# Shaping an antibody against a gammaproteobacterial thiamin transporter protein

The target is a thiamin transporter membrane protein from Gammaproteobacteria. Its binding site consists of helical stretches joined by a short loop, with many charged side chains and a small hydrophobic patch.

Target sequence: MKLYRALCLVAALLGSAVWTQTAQAAEDPALDSATASAVVEQTVNLNQATSAELQLLKGVGPKTAEAIIAWREQEGPFQDVEQLLAIKGIGEKTLQAIRDRLTL

Starting antibody Fv: VH: EVQLVQSGAEVKKPGSSVKVSCKASGGTSKSYSISWVRQAPGQGLEWMGVIIPFLDTINYAQKFQGRVTITADESTSTAYMELSSLRSEDTAVYYCARRDYSKGADERAYWGQGTLVTVSS VL: NFMLTQPHSVSESPGKTVTISCTRSSGSIDDEFVQWYQQRPGSAPTTVIYEDSKRPSGVPDRFSGSIDSSSNSASLTISGLKTEDEADYYCQSYDGGGTVQVFGGGTKLTVL

This is the structural model for those sequences.
Amino acid sequence: MKLYRALCLVAALLGSAVWTQTAQAAEDPALDSATASAVVEQTVNLNQATSAELQLLKGVGPKTAEAIIAWREQEGPFQDVEQLLAIKGIGEKTLQAIRDRLTL
Amino acid sequence: EVQLVQSGAEVKKPGSSVKVSCKASGGTSKSYSISWVRQAPGQGLEWMGVIIPFLDTINYAQKFQGRVTITADESTSTAYMELSSLRSEDTAVYYCARRDYSKGADERAYWGQGTLVTVSS
Amino acid sequence: NFMLTQPHSVSESPGKTVTISCTRSSGSIDDEFVQWYQQRPGSAPTTVIYEDSKRPSGVPDRFSGSIDSSSNSASLTISGLKTEDEADYYCQSYDGGGTVQVFGGGTKLTVL
Repeated sequence: MKLYRALCLVAALLGSAVWTQTAQAAEDPALDSATASAVVEQTVNLNQATSAELQLLKGVGPKTAEAIIAWREQEGPFQDVEQLLAIKGIGEKTLQAIRDRLTL
Repeated sequence: EVQLVQSGAEVKKPGSSVKVSCKASGGTSKSYSISWVRQAPGQGLEWMGVIIPFLDTINYAQKFQGRVTITADESTSTAYMELSSLRSEDTAVYYCARRDYSKGADERAYWGQGTLVTVSS
Repeated sequence: NFMLTQPHSVSESPGKTVTISCTRSSGSIDDEFVQWYQQRPGSAPTTVIYEDSKRPSGVPDRFSGSIDSSSNSASLTISGLKTEDEADYYCQSYDGGGTVQVFGGGTKLTVL
């Protein structure tokens, strides 16, 4: 199944409720409103994300994404996002930059 | 507001060990770290290591690897630093510092008052 | 493993502004947050800046922190200098993904 880029948009507009999308919504006419939230609504579930999805996070490359997945496989699901500080390559500055994009 | 109270000053002989305690009050987050930093007379701050209980992580500065042991007792909100094989150059004030990583917290480091350890024959 | 280099001492008159630099020797100053600590004679350090530029509650707004990526340095700026600002100041950052702390050598501020 194709999973989409995260999406969202303002519902205020009738016929054009979804058009002023950024690149993702503008290039691909999403069925629902495209809140340009391609920028804002792309959240990443730490416990379910694939390596590719984790790498959408600023400061997370392939090696760090592997470390995240290895950690949750060995230690069990993340219970708090601060546990990312156990991952080599993730310091407080990176955590602060990505914290609002994370779900559990 | 977090307050850290350390154990009192100690005078030790070369070759012995010292264990300094650091008791926290006012901190309610489980997501915290305790670092140990020392300062020899007239010198700057020197990091010794950290314990991060919620990550099961303890990390030591290379200089102290093999001589320092850092522990925490969460039931008493107390961290400990033990330095073995003491030498005269270990004479210093030893500080603990706590940071809280919880979202929205004031994430400043809070410092203990310091513990003078004097190593002399 | 990097070093943080600070001037050994700085001095300035009451009411004036001083800036204390903290230069990172390798890697980028932007990689990890920088903290600043004030230590008055005979006292424990206290935090005056954390996360590059944030002031803890209770720290006067005449203290500010900044980062200069082009010079690979952090700066502590104290405006409206007061005699009680006379202290040692240390910058601190992280290595090894955030668990290893690195301290600058410290700067003695004299208010003349």

Every structure and change in binding described here is a computational prediction, not an experimental observation. Heavy- and light-chain residues carry the prefixes H: and L:, and target residues have none. Numbering runs sequentially along each chain, without an antibody numbering scheme. Each candidate is made from the baseline, the best design so far, and compared with it.

At the start, H:F54 and H:L55 cover target E82, Q83, L85 and A86. CDR-H3 reaches L85, E92, R99 and D100, while the light chain meets E92, K93 and Q96.

## The first CDRs and the rim of the site

What does H:S31H/L:F33W do? H:S31 only grazes target E82, whereas L:F33 lies against E92, K93 and Q96.

Predicted affinity stays about level, and the baseline stands. The histidine touches D80 and E82 and hydrogen-bonds to D80, which also gains a salt bridge from H:K30. The tryptophan keeps E92 and K93 but loses Q96. Gains on one chain may offset a loss on the other, or neither may matter much.

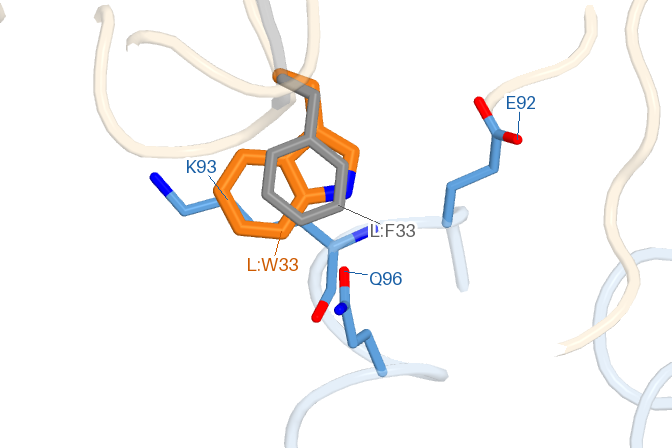
L:F33W beside target E92, K93 and Q96, with the old side chain gray, the new one orange and target residues blue. These views use one predicted model apiece and draw its polar contacts as dashes; only those that persist from model to model count as bonds in the text.

How does H:K103Q/L:G97Y fare? H:K103, in CDR-H3, rests against target R99 and forms a salt bridge with D100, while L:G97, in CDR-L3, skims I90 and G91.

The pair is predicted to be harmless but no improvement, so it is set aside. The glutamine has no lasting contact, and the tyrosine settles against K88 and G89. The antibody shifts on the target, and H:Y101 loses its backbone hydrogen bond to R99. Contact with a helix seems to be traded for contact with the loop.

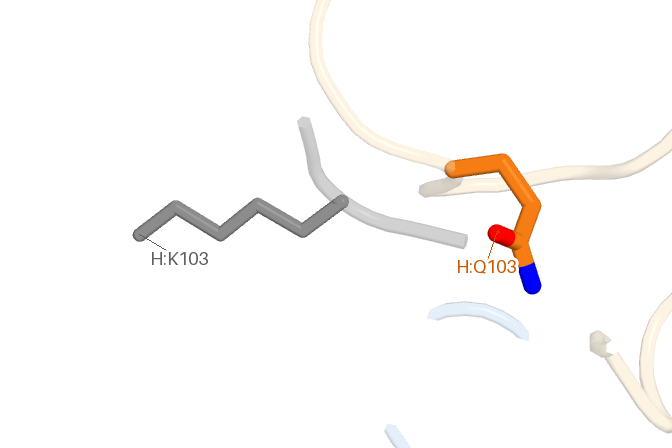
H:K103Q, with the old binder overlaid on the new binding position and no target residue near enough to draw.

## CDR-L3 and the residues around target E92

What follows from L:G98P? This CDR-L3 glycine has no consistent contact with the target.

Predicted affinity rises, and the candidate becomes the baseline. The proline sits against target L85, adding nonpolar contact at the hydrophobic patch. Its ring also restricts the backbone, which may reduce the cost of ordering the loop. L:E51 now lies near the similarly charged E92, apparently without cancelling the benefit.

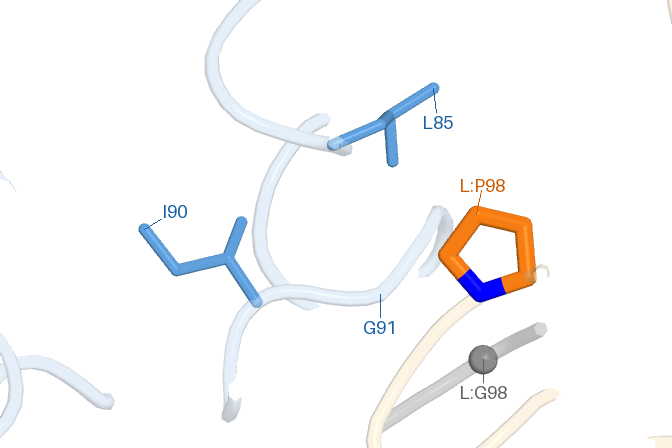
L:G98P with target L85, I90 and G91.

Does the conservative mutation H:R99K matter? The arginine, in CDR-H3, forms a salt bridge with target E92.

It is predicted to be helpful and is carried forward. Lysine makes the same salt bridge, so the contacts do not explain the gain. Its compact charged tip may simply fit this space more easily than arginine's broad guanidinium group.

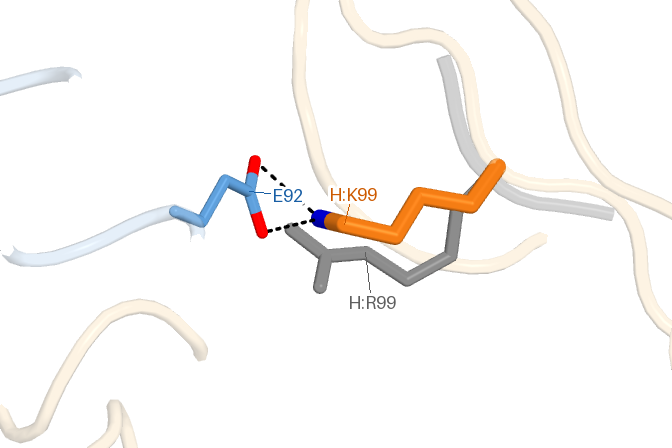
H:R99K with target E92.

What happens with L:F33L/L:K54R? The ring of L:F33 spans target E92, K93 and Q96, and L:K54, in CDR-L2, just reaches Q96.

Predicted affinity falls, and both mutations are dropped. Leucine keeps E92 and K93 but loses Q96, while the arginine remains marginal. Elsewhere, the L:D52 salt bridge to K93 and the H:K103 contact with R99 disappear. Some changes look favorable: H:Y101 gains hydrogen bonds to E92 and R99, H:E107 pairs with R99, and L:E51 is no longer close to E92. Losing the flat aromatic face may outweigh these, although the arginine's share is not isolated.

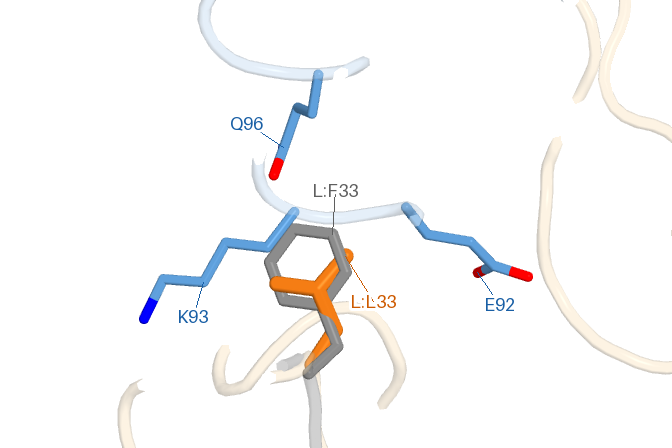
L:F33L with target E92, K93 and Q96.

## Along CDR-H3

What is the effect of H:K103R? In the current baseline, the lysine lies along target R99.

Predicted affinity hardly moves, so lysine stays. Arginine makes only glancing contact with E82 and R99. The positive charge is preserved, and close contact with R99 appears to count for little here.

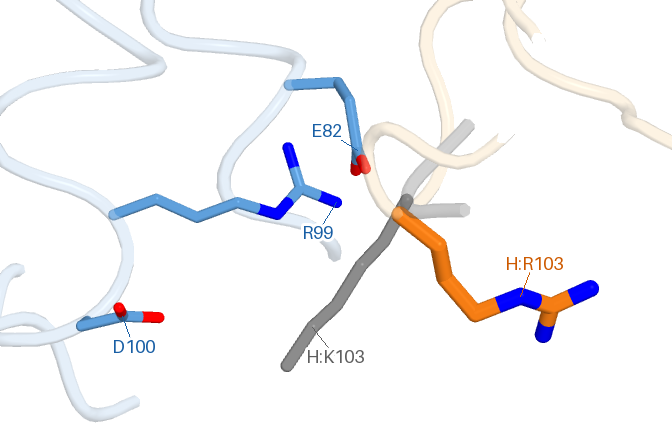
H:K103R with target E82, R99 and D100.

How does the interface respond to H:E107T? The glutamate sits close to target E92, which is also negative.

The mutation is predicted to be helpful and joins the baseline. Threonine only brushes E92, while H:S31 gains a hydrogen bond to E82 and H:Y101 a backbone hydrogen bond to R99. Relief of charge repulsion is the likeliest reason, perhaps aided by those bonds. A side chain can matter through its charge even when it offers little contact.

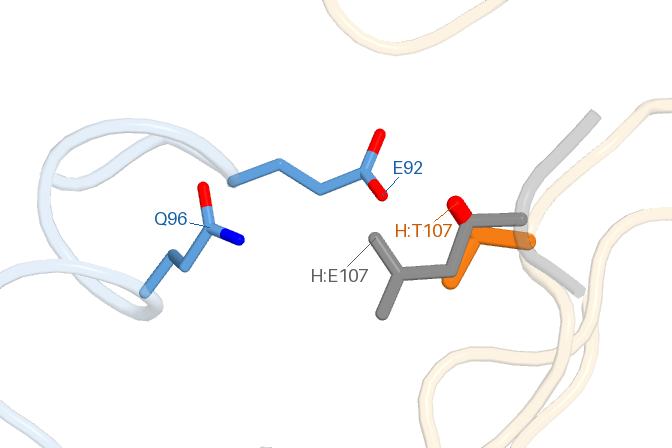
H:E107T with target E92 and Q96.

What comes of H:T107Q/L:G96E? H:T107 lightly touches target E92, and L:G96, in CDR-L3, does the same with G89.

Predicted affinity is essentially unchanged, and neither mutation is kept. The glutamine skims E92, Q96 and R99, and the glutamate approaches K88 without forming a salt bridge. This fits the idea that being uncharged matters more at H:107 than having a particular shape.

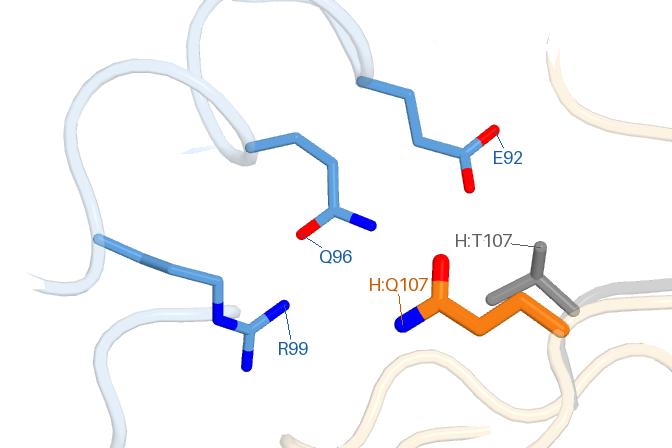
H:T107Q with target E92, Q96 and R99.

## The light-chain loops

Does L:K54L make a difference? This CDR-L2 lysine has only slight contact with target Q96.

The swap is predicted to be harmless, with no gain to carry forward. Leucine makes no persistent contact, which suggests that this position contributes little to the interface.

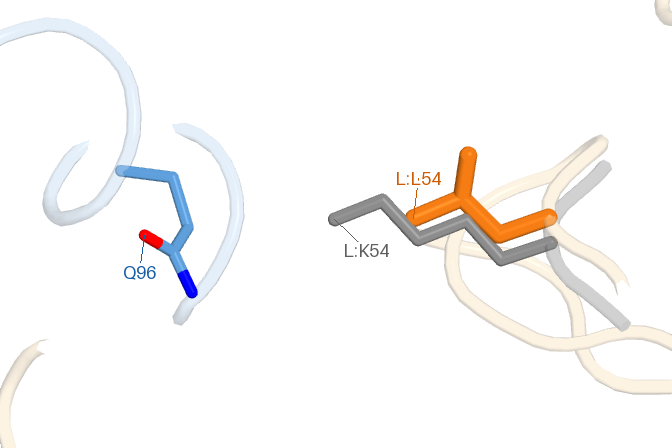
L:K54L with target Q96.

Where does L:E32H/L:P98I lead? L:E32, in CDR-L1, borders target G91, E92 and K93 with little direct contact, while L:P98 rests on L85.

Together they are predicted to be harmful, and the baseline holds. Histidine grazes only K93, while isoleucine contacts both L85 and E92, so touching more residues is no guarantee of improvement. The cost may lie in losing proline's rigidity, losing a negative charge near K93, or both.

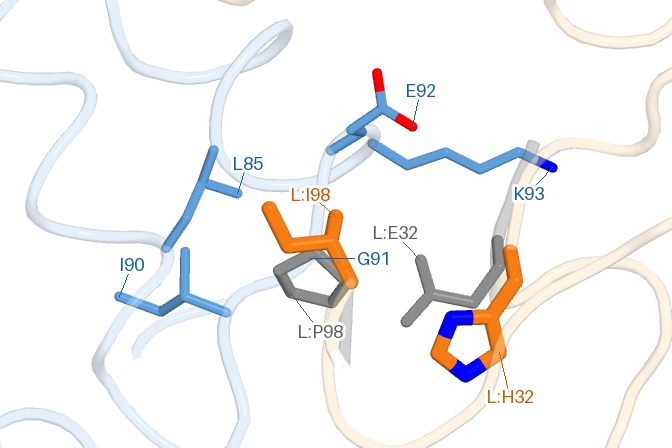
L:P98I and L:E32H with target L85, I90, G91, E92 and K93.

## Polar positions on both chains

What does a larger side chain do in H:S31Y? The CDR-H1 serine now sits against target E82 and hydrogen-bonds to it.

There is no clear change in predicted affinity, and serine remains. Tyrosine contacts D80 and E82 and hydrogen-bonds to D80, while the backbones of L:G96 and target G89 form a hydrogen bond. However, H:F54 loses Q83, and H:Y101 loses its backbone bond to R99. As with histidine earlier, reaching D80 brings no evident net benefit.

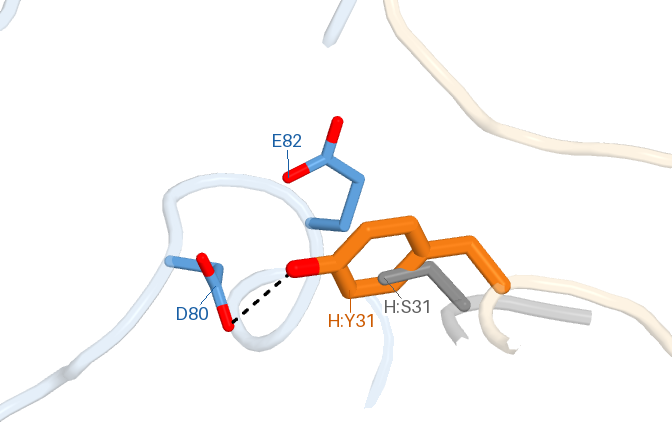
H:S31Y with target D80 and E82.

How does H:D100S/L:D31Q compare? H:D100, in CDR-H3, has no stable target contact, and L:D31, in CDR-L1, is at the fringe of K93.

Predicted affinity rises, making this the new baseline. The serine just reaches E92, and the glutamine stays at the fringe of K93. H:K103 gains a backbone hydrogen bond to E82 as H:S31 loses its own bond to that residue. Removing two negative charges may ease the approach to the target's glutamates or let CDR-H3 settle differently, but neither mutation can be credited alone.

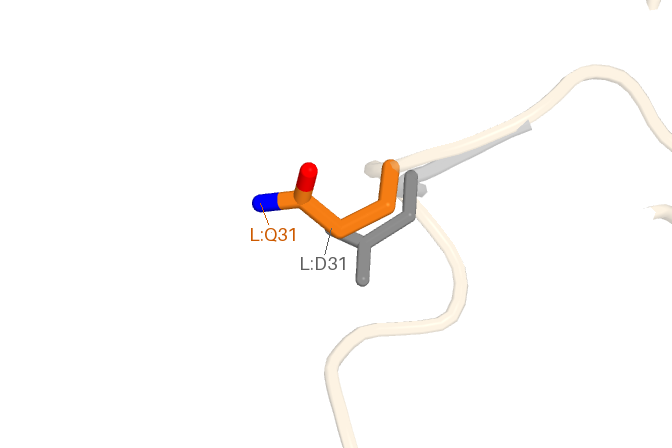
L:D31Q, with no target residue near enough to draw.

What does H:K103R do in this setting? The lysine now has a backbone hydrogen bond to target E82, contact with R99 and a salt bridge to D100.

Again it is predicted to be harmless without helping, and lysine is retained. Arginine preserves all three interactions, though its charge comes close to the positive R99. Either basic residue seems able to serve.

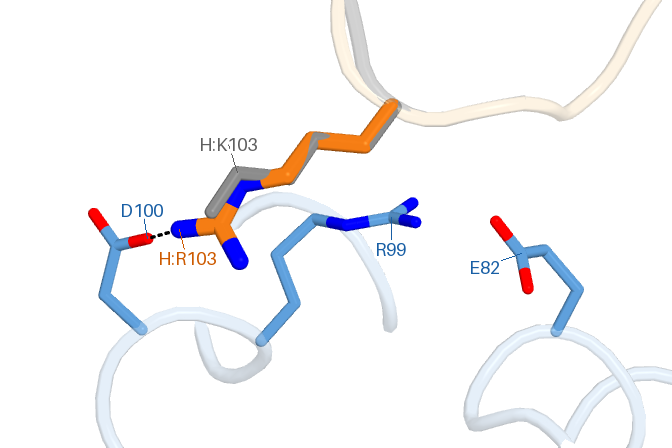
H:K103R in this baseline, with target E82, R99 and D100.

## CDR-H2 and CDR-L1

Does H:I58T alter anything? The isoleucine belongs to CDR-H2 but makes no regular contact with the target.

Predicted affinity holds steady, as does the baseline. Threonine also stays out of contact, which probably explains why a smaller, more polar residue is tolerated.

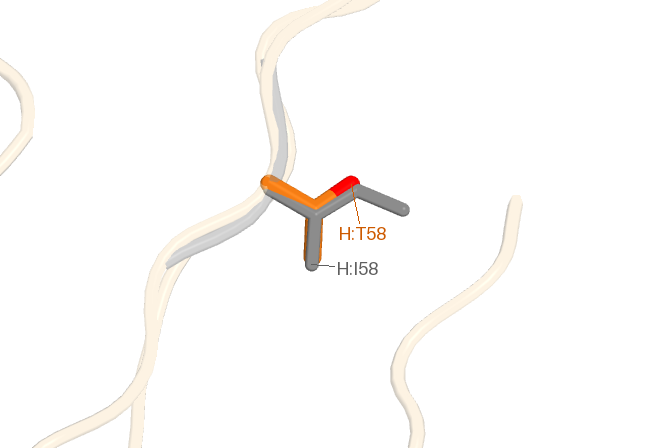
H:I58T, with no target residue close enough to show.

What results from the charge reversal L:E32K? The glutamate has only faint contacts with target G91, E92 and K93.

Predicted affinity falls, so glutamate stays. The lysine merely brushes K93. A plausible reading is that attraction to K93 gives way to repulsion. The earlier candidate with histidine here also loses this negative charge, which may account for part of its decline.

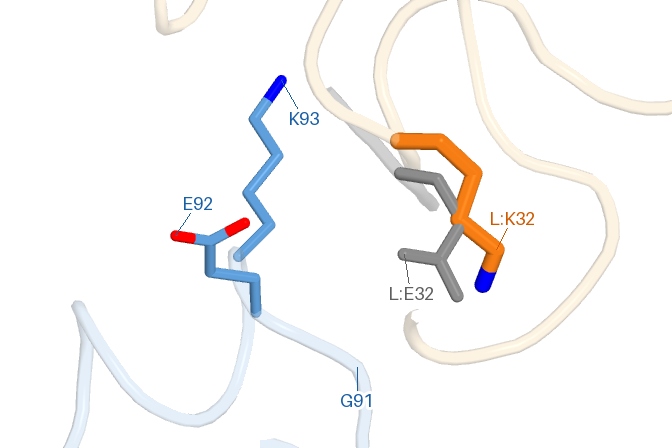
L:E32K with target G91, E92 and K93.

How does H:L55V/L:F33R turn out? H:L55 nestles against target Q83, L85 and A86, while L:F33 covers E92, K93 and Q96.

Predicted affinity falls sharply, and the candidate is discarded. The antibody can no longer be placed reliably on the target, so no new contacts can be described. Valine may be too short for the hydrophobic patch, and arginine would replace an aromatic ring with a positive charge near K93. Either or both could be responsible.

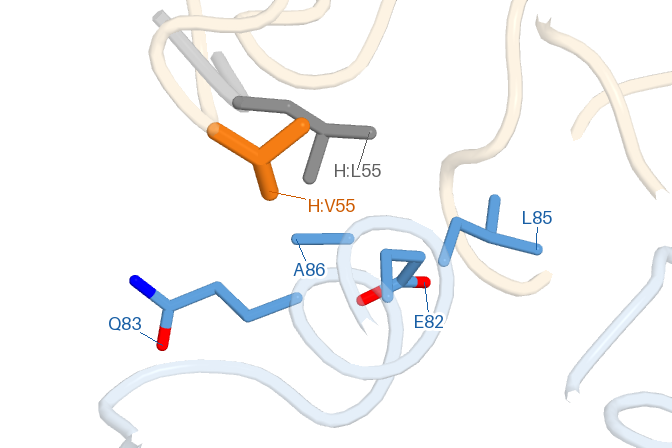
H:L55V with target E82, Q83, L85 and A86.

## The whole interface

The best design overall carries H:R99K/H:D100S/H:E107T/L:D31Q/L:G98P. Its predicted affinity is far above that of the start, and its interface is modelled with confidence.

Final antibody Fv: VH: EVQLVQSGAEVKKPGSSVKVSCKASGGTSKSYSISWVRQAPGQGLEWMGVIIPFLDTINYAQKFQGRVTITADESTSTAYMELSSLRSEDTAVYYCARKSYSKGADTRAYWGQGTLVTVSS VL: NFMLTQPHSVSESPGKTVTISCTRSSGSIDQEFVQWYQQRPGSAPTTVIYEDSKRPSGVPDRFSGSIDSSSNSASLTISGLKTEDEADYYCQSYDGGPTVQVFGGGTKLTVL

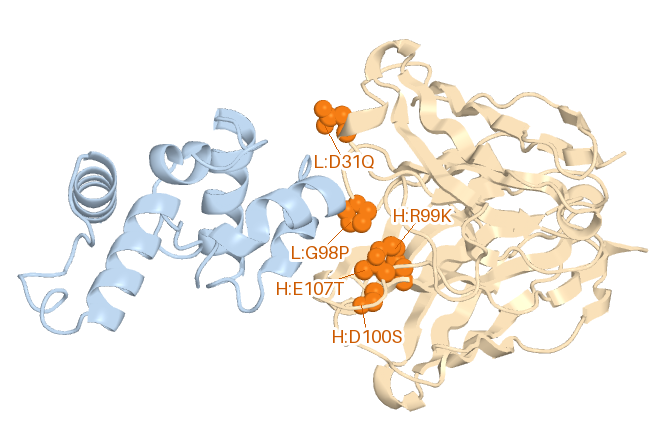
The final complex, with the target pale blue, the binder pale orange and side chains that differ from the start as orange spheres.

Around target L85, the predictions favor nonpolar cover. H:L55, H:Y101 and L:P98 all meet that leucine, and H:F54 lies over nearby E82 and Q83. Of these, only the proline is supported by a single mutation.

At E92, they favor a salt bridge from lysine at H:99 and an uncharged residue at H:107. At K93, they favor acidic neighbors, with L:D52 forming a salt bridge and L:E32 close by. An aromatic ring at L:33 suits the surface across E92 and K93, and either lysine or arginine at H:103 can pair with target D100. Hydrogen bonds from L:D30 to K93, L:E51 to Q96 and L:G96 to G89 round out the interface.

The predictions argue against a negative charge at H:107 or a positive one at L:32. Less directly, since the evidence comes from paired mutations, they discourage shortening H:L55, removing the ring at L:33, replacing L:P98, or keeping both aspartates at H:100 and L:31. Extra bulk at the rim brings little predicted gain. The modelled site responds best to cover over its hydrophobic patch and to charges matched to their immediate neighbors.